The target is a hydrolase from Bacillota.

Target sequence: MSRKIIFFDIDGTLFCPELGRITDEVKNAMKSVQKQGHLCFVASGRPYGFIAENVKEIGFDGYVLANGANVKYHNKDLTARYLNPEKVKELTECLKSKNIEYILQTPTLCYLNQSNQCLLDFYSHCNIDFHNLCYQYDEEDIIKRTVKMEAWTKNQEELDYAISCFQSFSYELHPDHHSLEIYSNEVSKATGILDVLHELNIDIKDSYCFGDGPNDVEMFEIVGHPIAMGNAIEDIKKRAEIICPSVQENGVAIQLEKMFNE

Starting binder sequence: MDYEAEFRKYSRDERFALAIGAAALIKAQQSSKEGKGLADLLDMKDEGVNAALKFLLESGATEADEILAELNKILSAVLSVMKE

Modelled complex:
């Protein structure tokens, strides 16, 4: 039997706030699939430094990170699609001119000035390990290794200005109307998954994904076997080959057992 | 154009490059609040992006929704061939 690969979104797929963690049932089902020689990958918009430690401890074979800009396999970077350093430097100079806070995200750590109190306050309410934040660095060196950025704007004037600086980038404004993600025009979860399949010589027909929300549409468009969680939005369910039970019902564990057991 | 017939002529590496390029262009088109012009897309140096842009330009699509529709046709076709 050919090697299969399964991609998982985290929130609403592997766990939810009500569960607070990945259940033992999901962990054990994943281990059983891995014992059969198949691969389990996280697919996330977050950089590696912002992936929660209790996710990292589960033992995934790899990660599609930073909206596809960075792929890790067995603790090594398989791909890193860095932002253009000259354009990042221009953007950082533009943001600095208005005291707009930003963070540079690399395949390992995330880098910001300690004076960035709005970002630090924002991250203090996120599930982020502050040991992955670095305040002492040579910015010219970090710019060369940047895969993704975030920025915080205090008001509409700053927001409009920051957006005017993003001409060379893709961006996402969060519902809070303060925080922005800034990333390459050339990356997505879909491109990251295709990078994995290409590099590991796995056919698309042997690829599976589990997802639930609008940020999973890209995965669902390209994998051979998209599986919607029972709690998924209607658009994701319509795109799915299979609808499994909800995250609260351990749907991942149930579905993995159905697909990969004798 | 019959994209599937064209893409059956491609190697595995060429199909992956095209799929990655098409997916990247779709994401870039969807993520910008202001639509991307073809000149902005042409600044990308990726071989897969350039391959997808070749077919997009040959299609004559110029409006944002036409561009997105054509890129989706290209991606769907290459993925269909890759799943054979």
């Amino acid at each position: 039997m050919s090697r299969k690969i399964i991609f998982f979104d985290i929130d609403g797929t592997l766990f939810c706030p009500e569960l607070g963690r990945i259940t033992d049932e999901v962990k054990n089902a994943m281990k059983s699939v891995q014992k059969q020689g198949h691969l389990c990958f996280v697919a996330s918009g977050r950089p590696y430094g912002f992936i929660a430690e209790n996710v990292k401890e589960i033992g995934f074979d790899g990660y599609v990170l930073a909206n596809g800009a960075n792929v890790k396999y067995h603790n090594k970077d398989l791909t890193a699609r860095y932002l253009n350093p000259e354009k990042v430097k221009e953007l950082t100079e533009c943001l600095k001119s208005k005291n707009i806070e930003y963070i540079l995200q690399t395949p390992t750590l995330c880098y910001l000035n300690q004076s960035n109190q709005c970002l630090l306050d924002f991250y203090s309410h996120c599930n982020i390990d502050f040991h992955n934040l670095c305040y002492q660095y040579d910015e010219e060196d970090i710019i060369k290794r940047t895969v993704k950025m975030e920025a915080w704007t205090k008001n509409q004037e700053e927001l409009d200005y920051a957006i005017s600086c993003f001409q060379s980038f893709s961006y996402e404004l969060h519902p809070d109307h303060h925080s922005l993600e800034i990333y390459s025009n050339e990356v997505s979860k879909a491109t990251g998954i295709l990078d994995v399949l290409h590099e590991l010589n796995i056919d698309i027909k042997d690829s599976y994904c589990f997802g639930d929300g609008p940020n999973d549409v890209e995965m669902f468009e390209i994998v051979g076997h998209p599986i919607a969680m029972g709690n998924a939005i209607e658009d994701i369910k319509k795109r799915a080959e299979i609808i499994c039970p909800s995250v609260q019902e351990n749907g991942v564990a149930i579905q993995l057992e159905k697909m990969f057991n004798e | 154009m019959d994209y599937e017939a064209e893409f059956r002529k491609y190697s595995r590496d060429e199909r992956f490059a095209l799929a990655i390029g098409a997916a990247a262009l779709i994401k870039a088109q969807q993520s910008s609040k202001e639509g991307k012009g073809l000149a902005d897309l042409l600044d990308m140096k990726d071989e897969g992006v350039n391959a997808a842009l070749k077919f997009l330009l040959e299609s004559g699509a110029t409006e944002a929704d036409e561009i997105l529709a054509e890129l989706n046709k290209i991606l769907s076709a290459v993925l269909s061939v890759m799943k054979e």

Every structure and binding effect described here is inferred by computation rather than observed.

What is the predicted verdict on Q30R+L57K? Favourable: modelled binding improves, and this becomes the working design. On binder helix 2, Q30 has no steady target contact, whereas R30 forms a salt bridge with target E221, despite lying near the like-charged R239. Position 57, on helix 3, makes no steady contact either way. The new charge pair is the likelier cause, though neither substitution is tested alone.

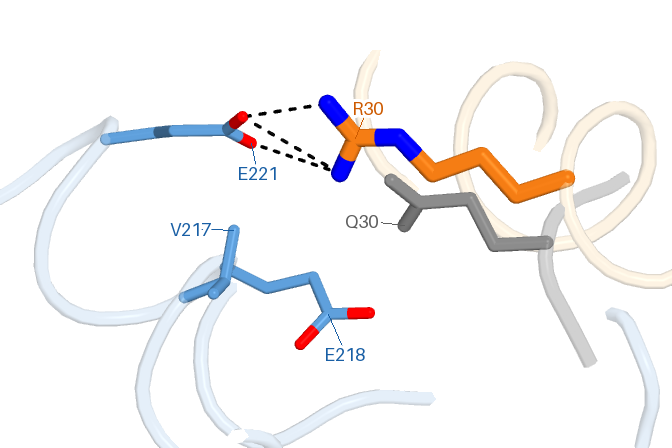
Q30R beside target V217, E218 and E221, with the old side chain gray, the new one orange and target residues blue. Each close-up shows one of several predicted models, with close polar atoms joined by dashes; some don't hold up in repeat predictions, and the text doesn't count them.

Assume D13N+I20L is introduced. Is binding predicted to drop? Yes, so the working design stays. Both helix 2 positions keep their partners: N13 still hydrogen-bonds to target H198, and L20 still rests against T191 and L194. Binder L75 loses touch with target I222, but the contacts do little to explain the decline.

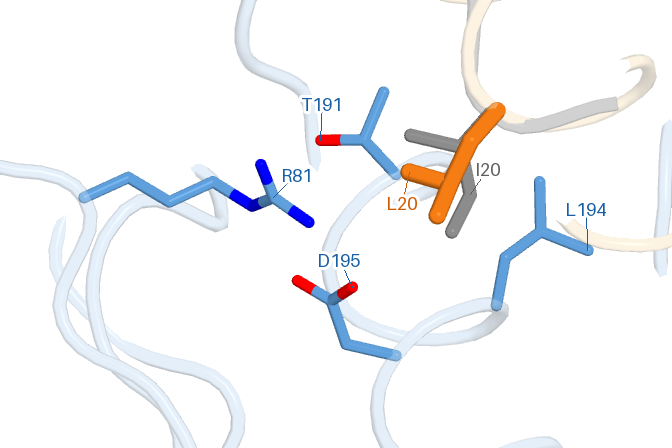
I20L with target T191, L194 and D195.

Is F16Y+L42H predicted to bind better than, worse than or the same as the working design? About the same, and it is not kept. On helix 2, Y16 preserves the phenylalanine's packing against target L194, L197 and H198, and adds a hydrogen bond to the I202 backbone. In the binder's loop, H42 gives up the leucine's contact with target E186. The effects may cancel, or both may be small.

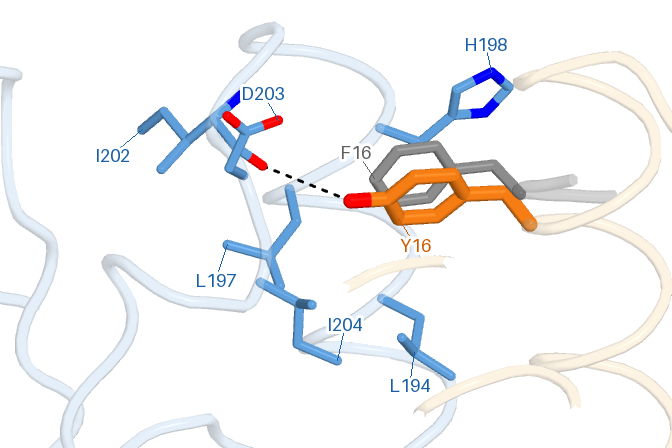
F16Y among target L194, L197, H198 and I202.

Should A24F+K27P be considered a predicted gain in binding? No, it scores far worse and is discarded. In the working design, binder A24 lies against target E186, while K27 hydrogen-bonds to S170 and leans on Y183 and S188. The variant cannot be placed reliably on the target, so its contacts are unknown. Proline may disrupt helix 2, and phenylalanine may not fit where alanine sits.

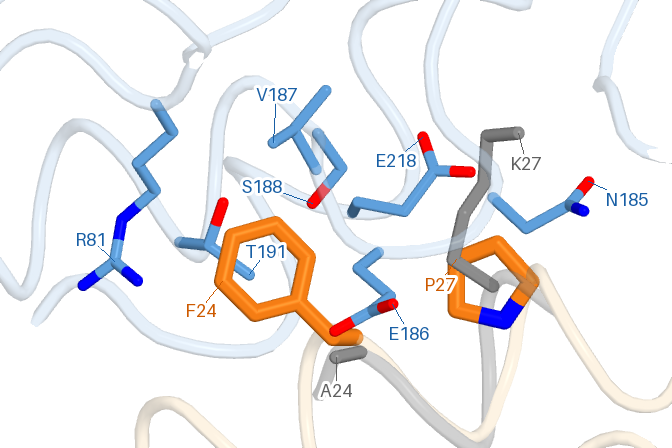
A24F+K27P overlaid on the earlier pose, near target E186, S188 and E218.

What is the predicted verdict on D43A+L79A? Unfavourable, with weaker modelled binding, so neither is retained. The binder's loop loses the backbone hydrogen bond from position 43 to target E186. On helix 4, L79 covers target I204 and I222, but alanine only grazes I222. Lost hydrophobic contact is a plausible cause, although the loop changes too.

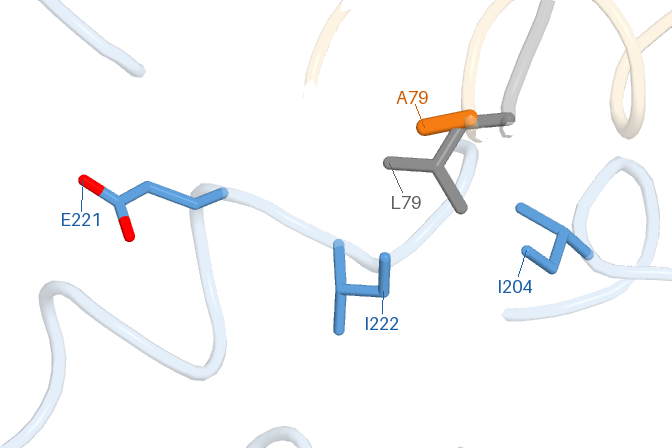
L79A opposite target I204 and I222.

Suppose R12K+F16L is introduced. Is binding predicted to fall? Yes, sharply, and the pair is dropped. On binder helix 2, R12 hydrogen-bonds to target N201 and the L197 backbone and lies against H198; K12 trades these for a salt bridge with D203. L16 still meets target L194 and H198 but misses L197, and binder D13 loses its hydrogen bond to H198. This end of the helix appears to lose its fit.

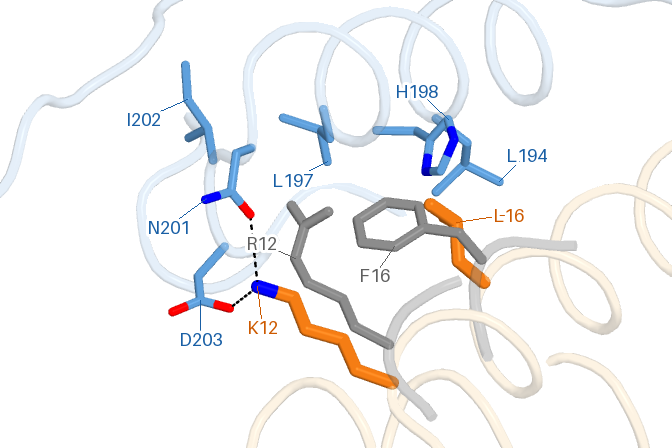
R12K+F16L with target L194, L197, H198, N201 and D203.

Is A23M+L42F predicted to bind better, worse or the same? Worse, leaving the working design unchanged. On helix 2, A23 only brushes target A190, T191 and L194, while methionine settles against A190 and I222. In the loop, F42 touches target N185 as well as E186. However, binder A19 loses target L194 and binder L75 loses I222, so the added bulk may displace existing packing.

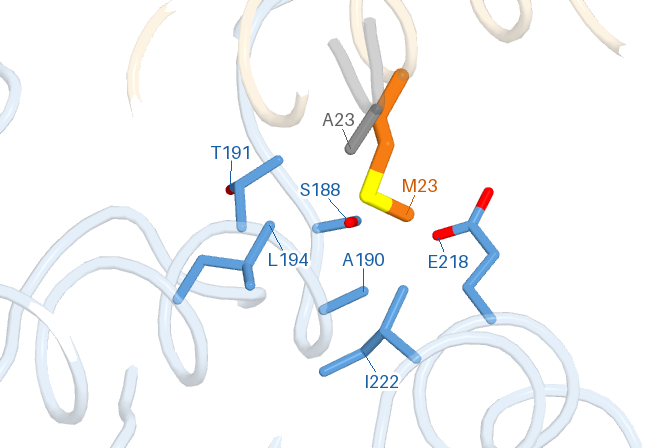
A23M near target A190, T191, L194 and I222.

Does F16Y+R30D count as a predicted gain in binding? No, it brings a large loss and is set aside. Binder Y16 makes the same contacts as in the neutral F16Y+L42H step, which casts suspicion on position 30. D30 has no steady target contact: the salt bridge with E221 is gone, and a negative charge probably suits that acidic neighbourhood poorly.

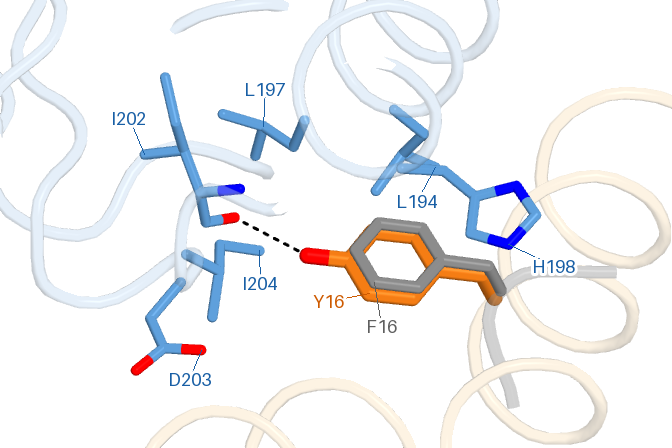
F16Y beside target L194, L197, H198 and I202.

What is the predicted verdict on K33E+L79A? Strongly unfavourable, with much weaker modelled binding, so the working design stands. In the binder's loop, K33 rests against target Y171, whereas E33 finds no steady partner. A79 again leaves target I204 and only skims I222. The drop exceeds that of D43A+L79A, suggesting that the charge reversal adds a cost, perhaps because target E172 is nearby.

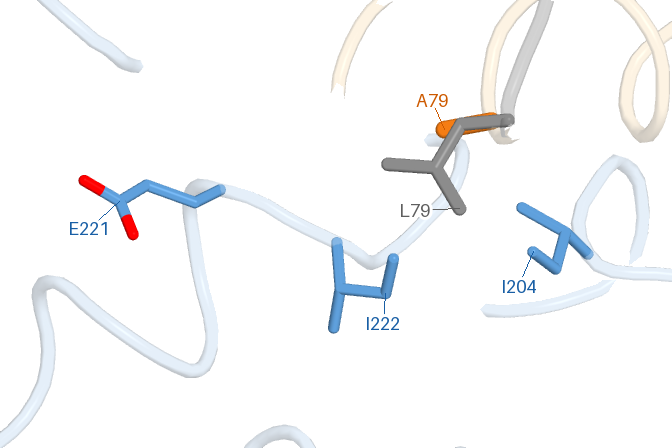
L79A facing target I204 and I222.

Assume L42A+V49Q is introduced. Is binding predicted to drop? No, it is predicted to stay about level, and the pair is not adopted. Binder A42 loses the leucine's contact with target E186, and the loop's backbone hydrogen bonds to N185 and E186 disappear. On helix 3, position 49 only grazes E186 as either valine or glutamine. The leucine at 42 therefore seems dispensable.

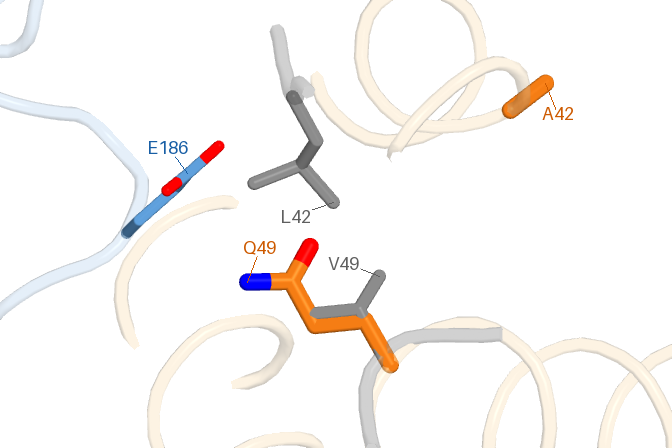
L42A+V49Q near target E186, with the old binder overlaid on the new pose.

Compared with the working design, is F16L+L79V predicted to bind better, worse or the same? Far worse, and it goes no further. Binder L16 again misses target L197, and the bond from binder D13 to H198 again breaks. V79 keeps target I222 but no longer reaches I204. Both substitutions shrink hydrophobic side chains facing a largely hydrophobic surface, which probably leaves it less well covered.

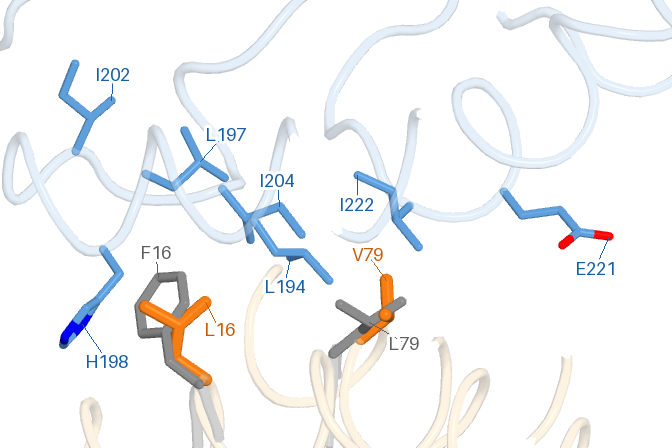
F16L+L79V with target L194, L197, H198, I204 and I222.

Should F16H+K27L be considered a predicted gain in binding? No, it fares far worse and is abandoned. The model gives no trustworthy arrangement of the complex, so any explanation is tentative. Histidine is more polar than binder F16 and may suit target L194 and L197 poorly, while a leucine side chain cannot make the hydrogen bond from binder K27 to target S170.

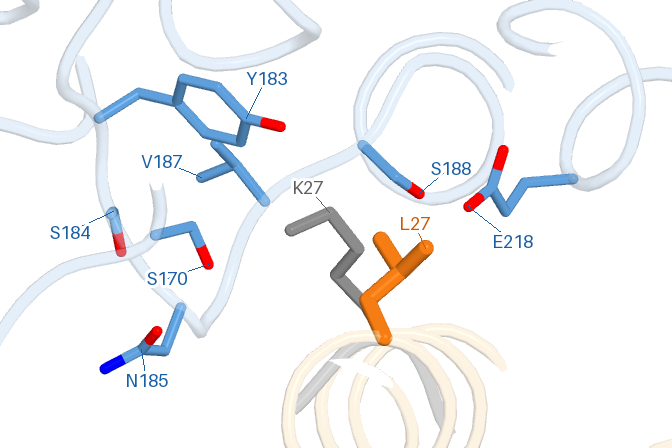
K27L overlaid on the earlier pose, near target S170, Y183 and S188.

What is the predicted verdict on R12K+A28V? Neutral: modelled binding is about unchanged, and the working design remains. Binder K12 keeps only the hydrogen bond to target N201. Further along helix 2, V28 presses against target N185, which alanine hardly reaches. Unless valine is masking a loss, lysine is tolerated at 12, pointing to F16L as the main problem in R12K+F16L.

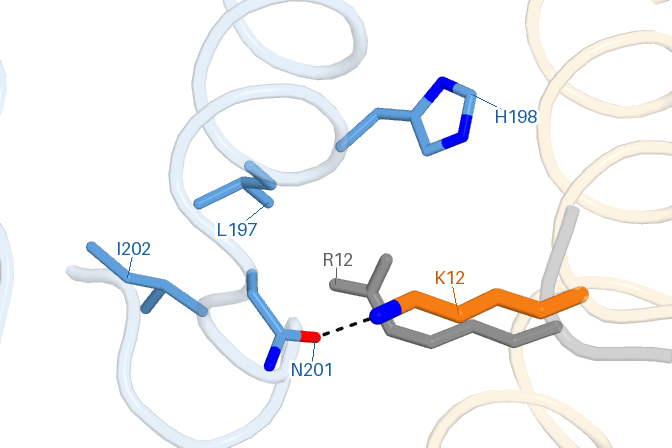
R12K beside target L197, H198 and N201.

Suppose A23K+A28I is introduced. Is binding predicted to weaken? Yes, and neither is carried forward. Binder K23 extends across target A190, T191 and E218 and forms a salt bridge with E221, while I28 meets N185. Binder K33 loses target Y171, and binder L41 its backbone bond to N185, but both losses also occur in a neutral step. The contacts leave the result unexplained, though both variants that enlarge A23 do worse.

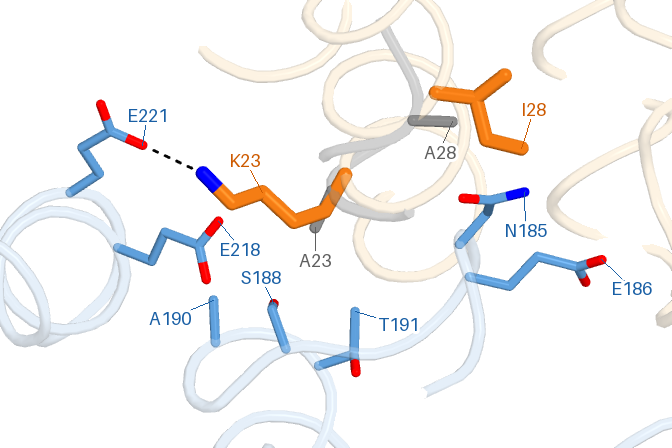
A23K+A28I with target N185, A190, T191, E218 and E221.

Is L42A+M44F predicted to bind better, worse or the same? Better, and it becomes the working design. In the binder's loop, M44 has no steady target contact, whereas F44 lies against target N185 and E186. A42 leaves E186 and only brushes N185. The loop's backbone hydrogen bond to E186 now comes from binder K45 instead of D43, and binder S31 gains a hydrogen bond to target Y183. Since L42A is neutral alongside V49Q, the new aromatic contact probably drives the gain, possibly helped by the room alanine leaves.

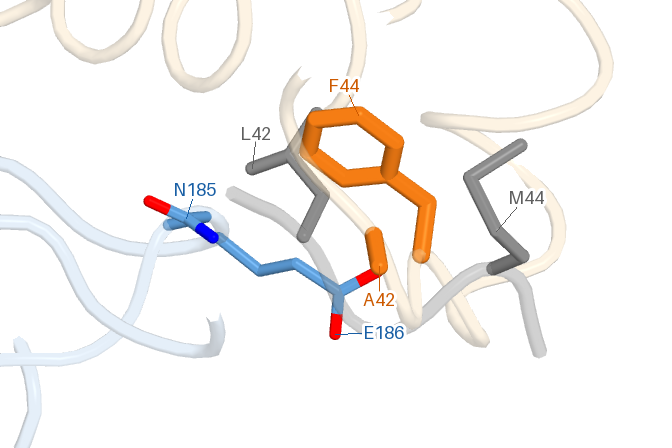
L42A+M44F at target N185 and E186, with the old binder overlaid on the new pose.

The best design overall carries Q30R+L42A+M44F+L57K and is predicted to bind far better than the start, with a confidently modelled interface.

Final binder sequence: MDYEAEFRKYSRDERFALAIGAAALIKAQRSSKEGKGLADLADFKDEGVNAALKFLKESGATEADEILAELNKILSAVLSVMKE

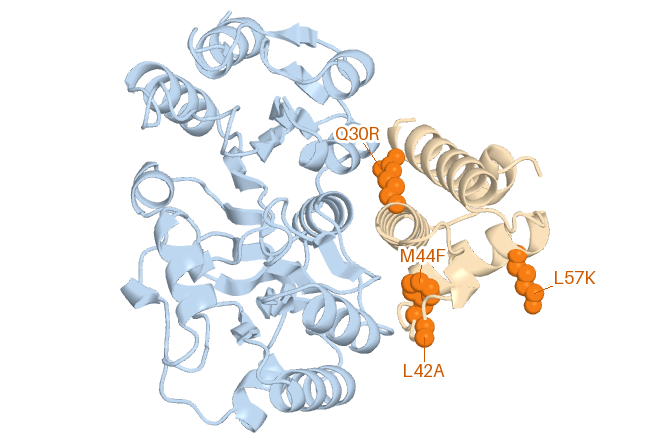
The final complex, with the target pale blue, the binder pale orange and side chains that differ from the start as orange spheres.

Because every step pairs substitutions, the lessons for single positions are inferences. The predictions favor hydrophobic cover from binder helices 2 and 4: phenylalanine or tyrosine at 16 against target L194, L197 and H198, isoleucine at 20 against T191 and L194, and leucine at 79 near I222. Binder R12 and D13 add hydrogen bonds to target N201 and H198, with lysine apparently acceptable at 12.

They also favor positive side chains facing the target's acidic residues. In the final model, binder R30 pairs with target E218 and E221, K33 pairs with E172, and K27 lies along Y183, S188 and E218. In the loop, the preference is phenylalanine at 44 against target N185 and E186, with alanine sufficient at 42.

The predictions argue against leucine or histidine at binder position 16, smaller residues at 79, acidic residues at 30 or 33, added bulk at 23 or 24, and proline or leucine at 27.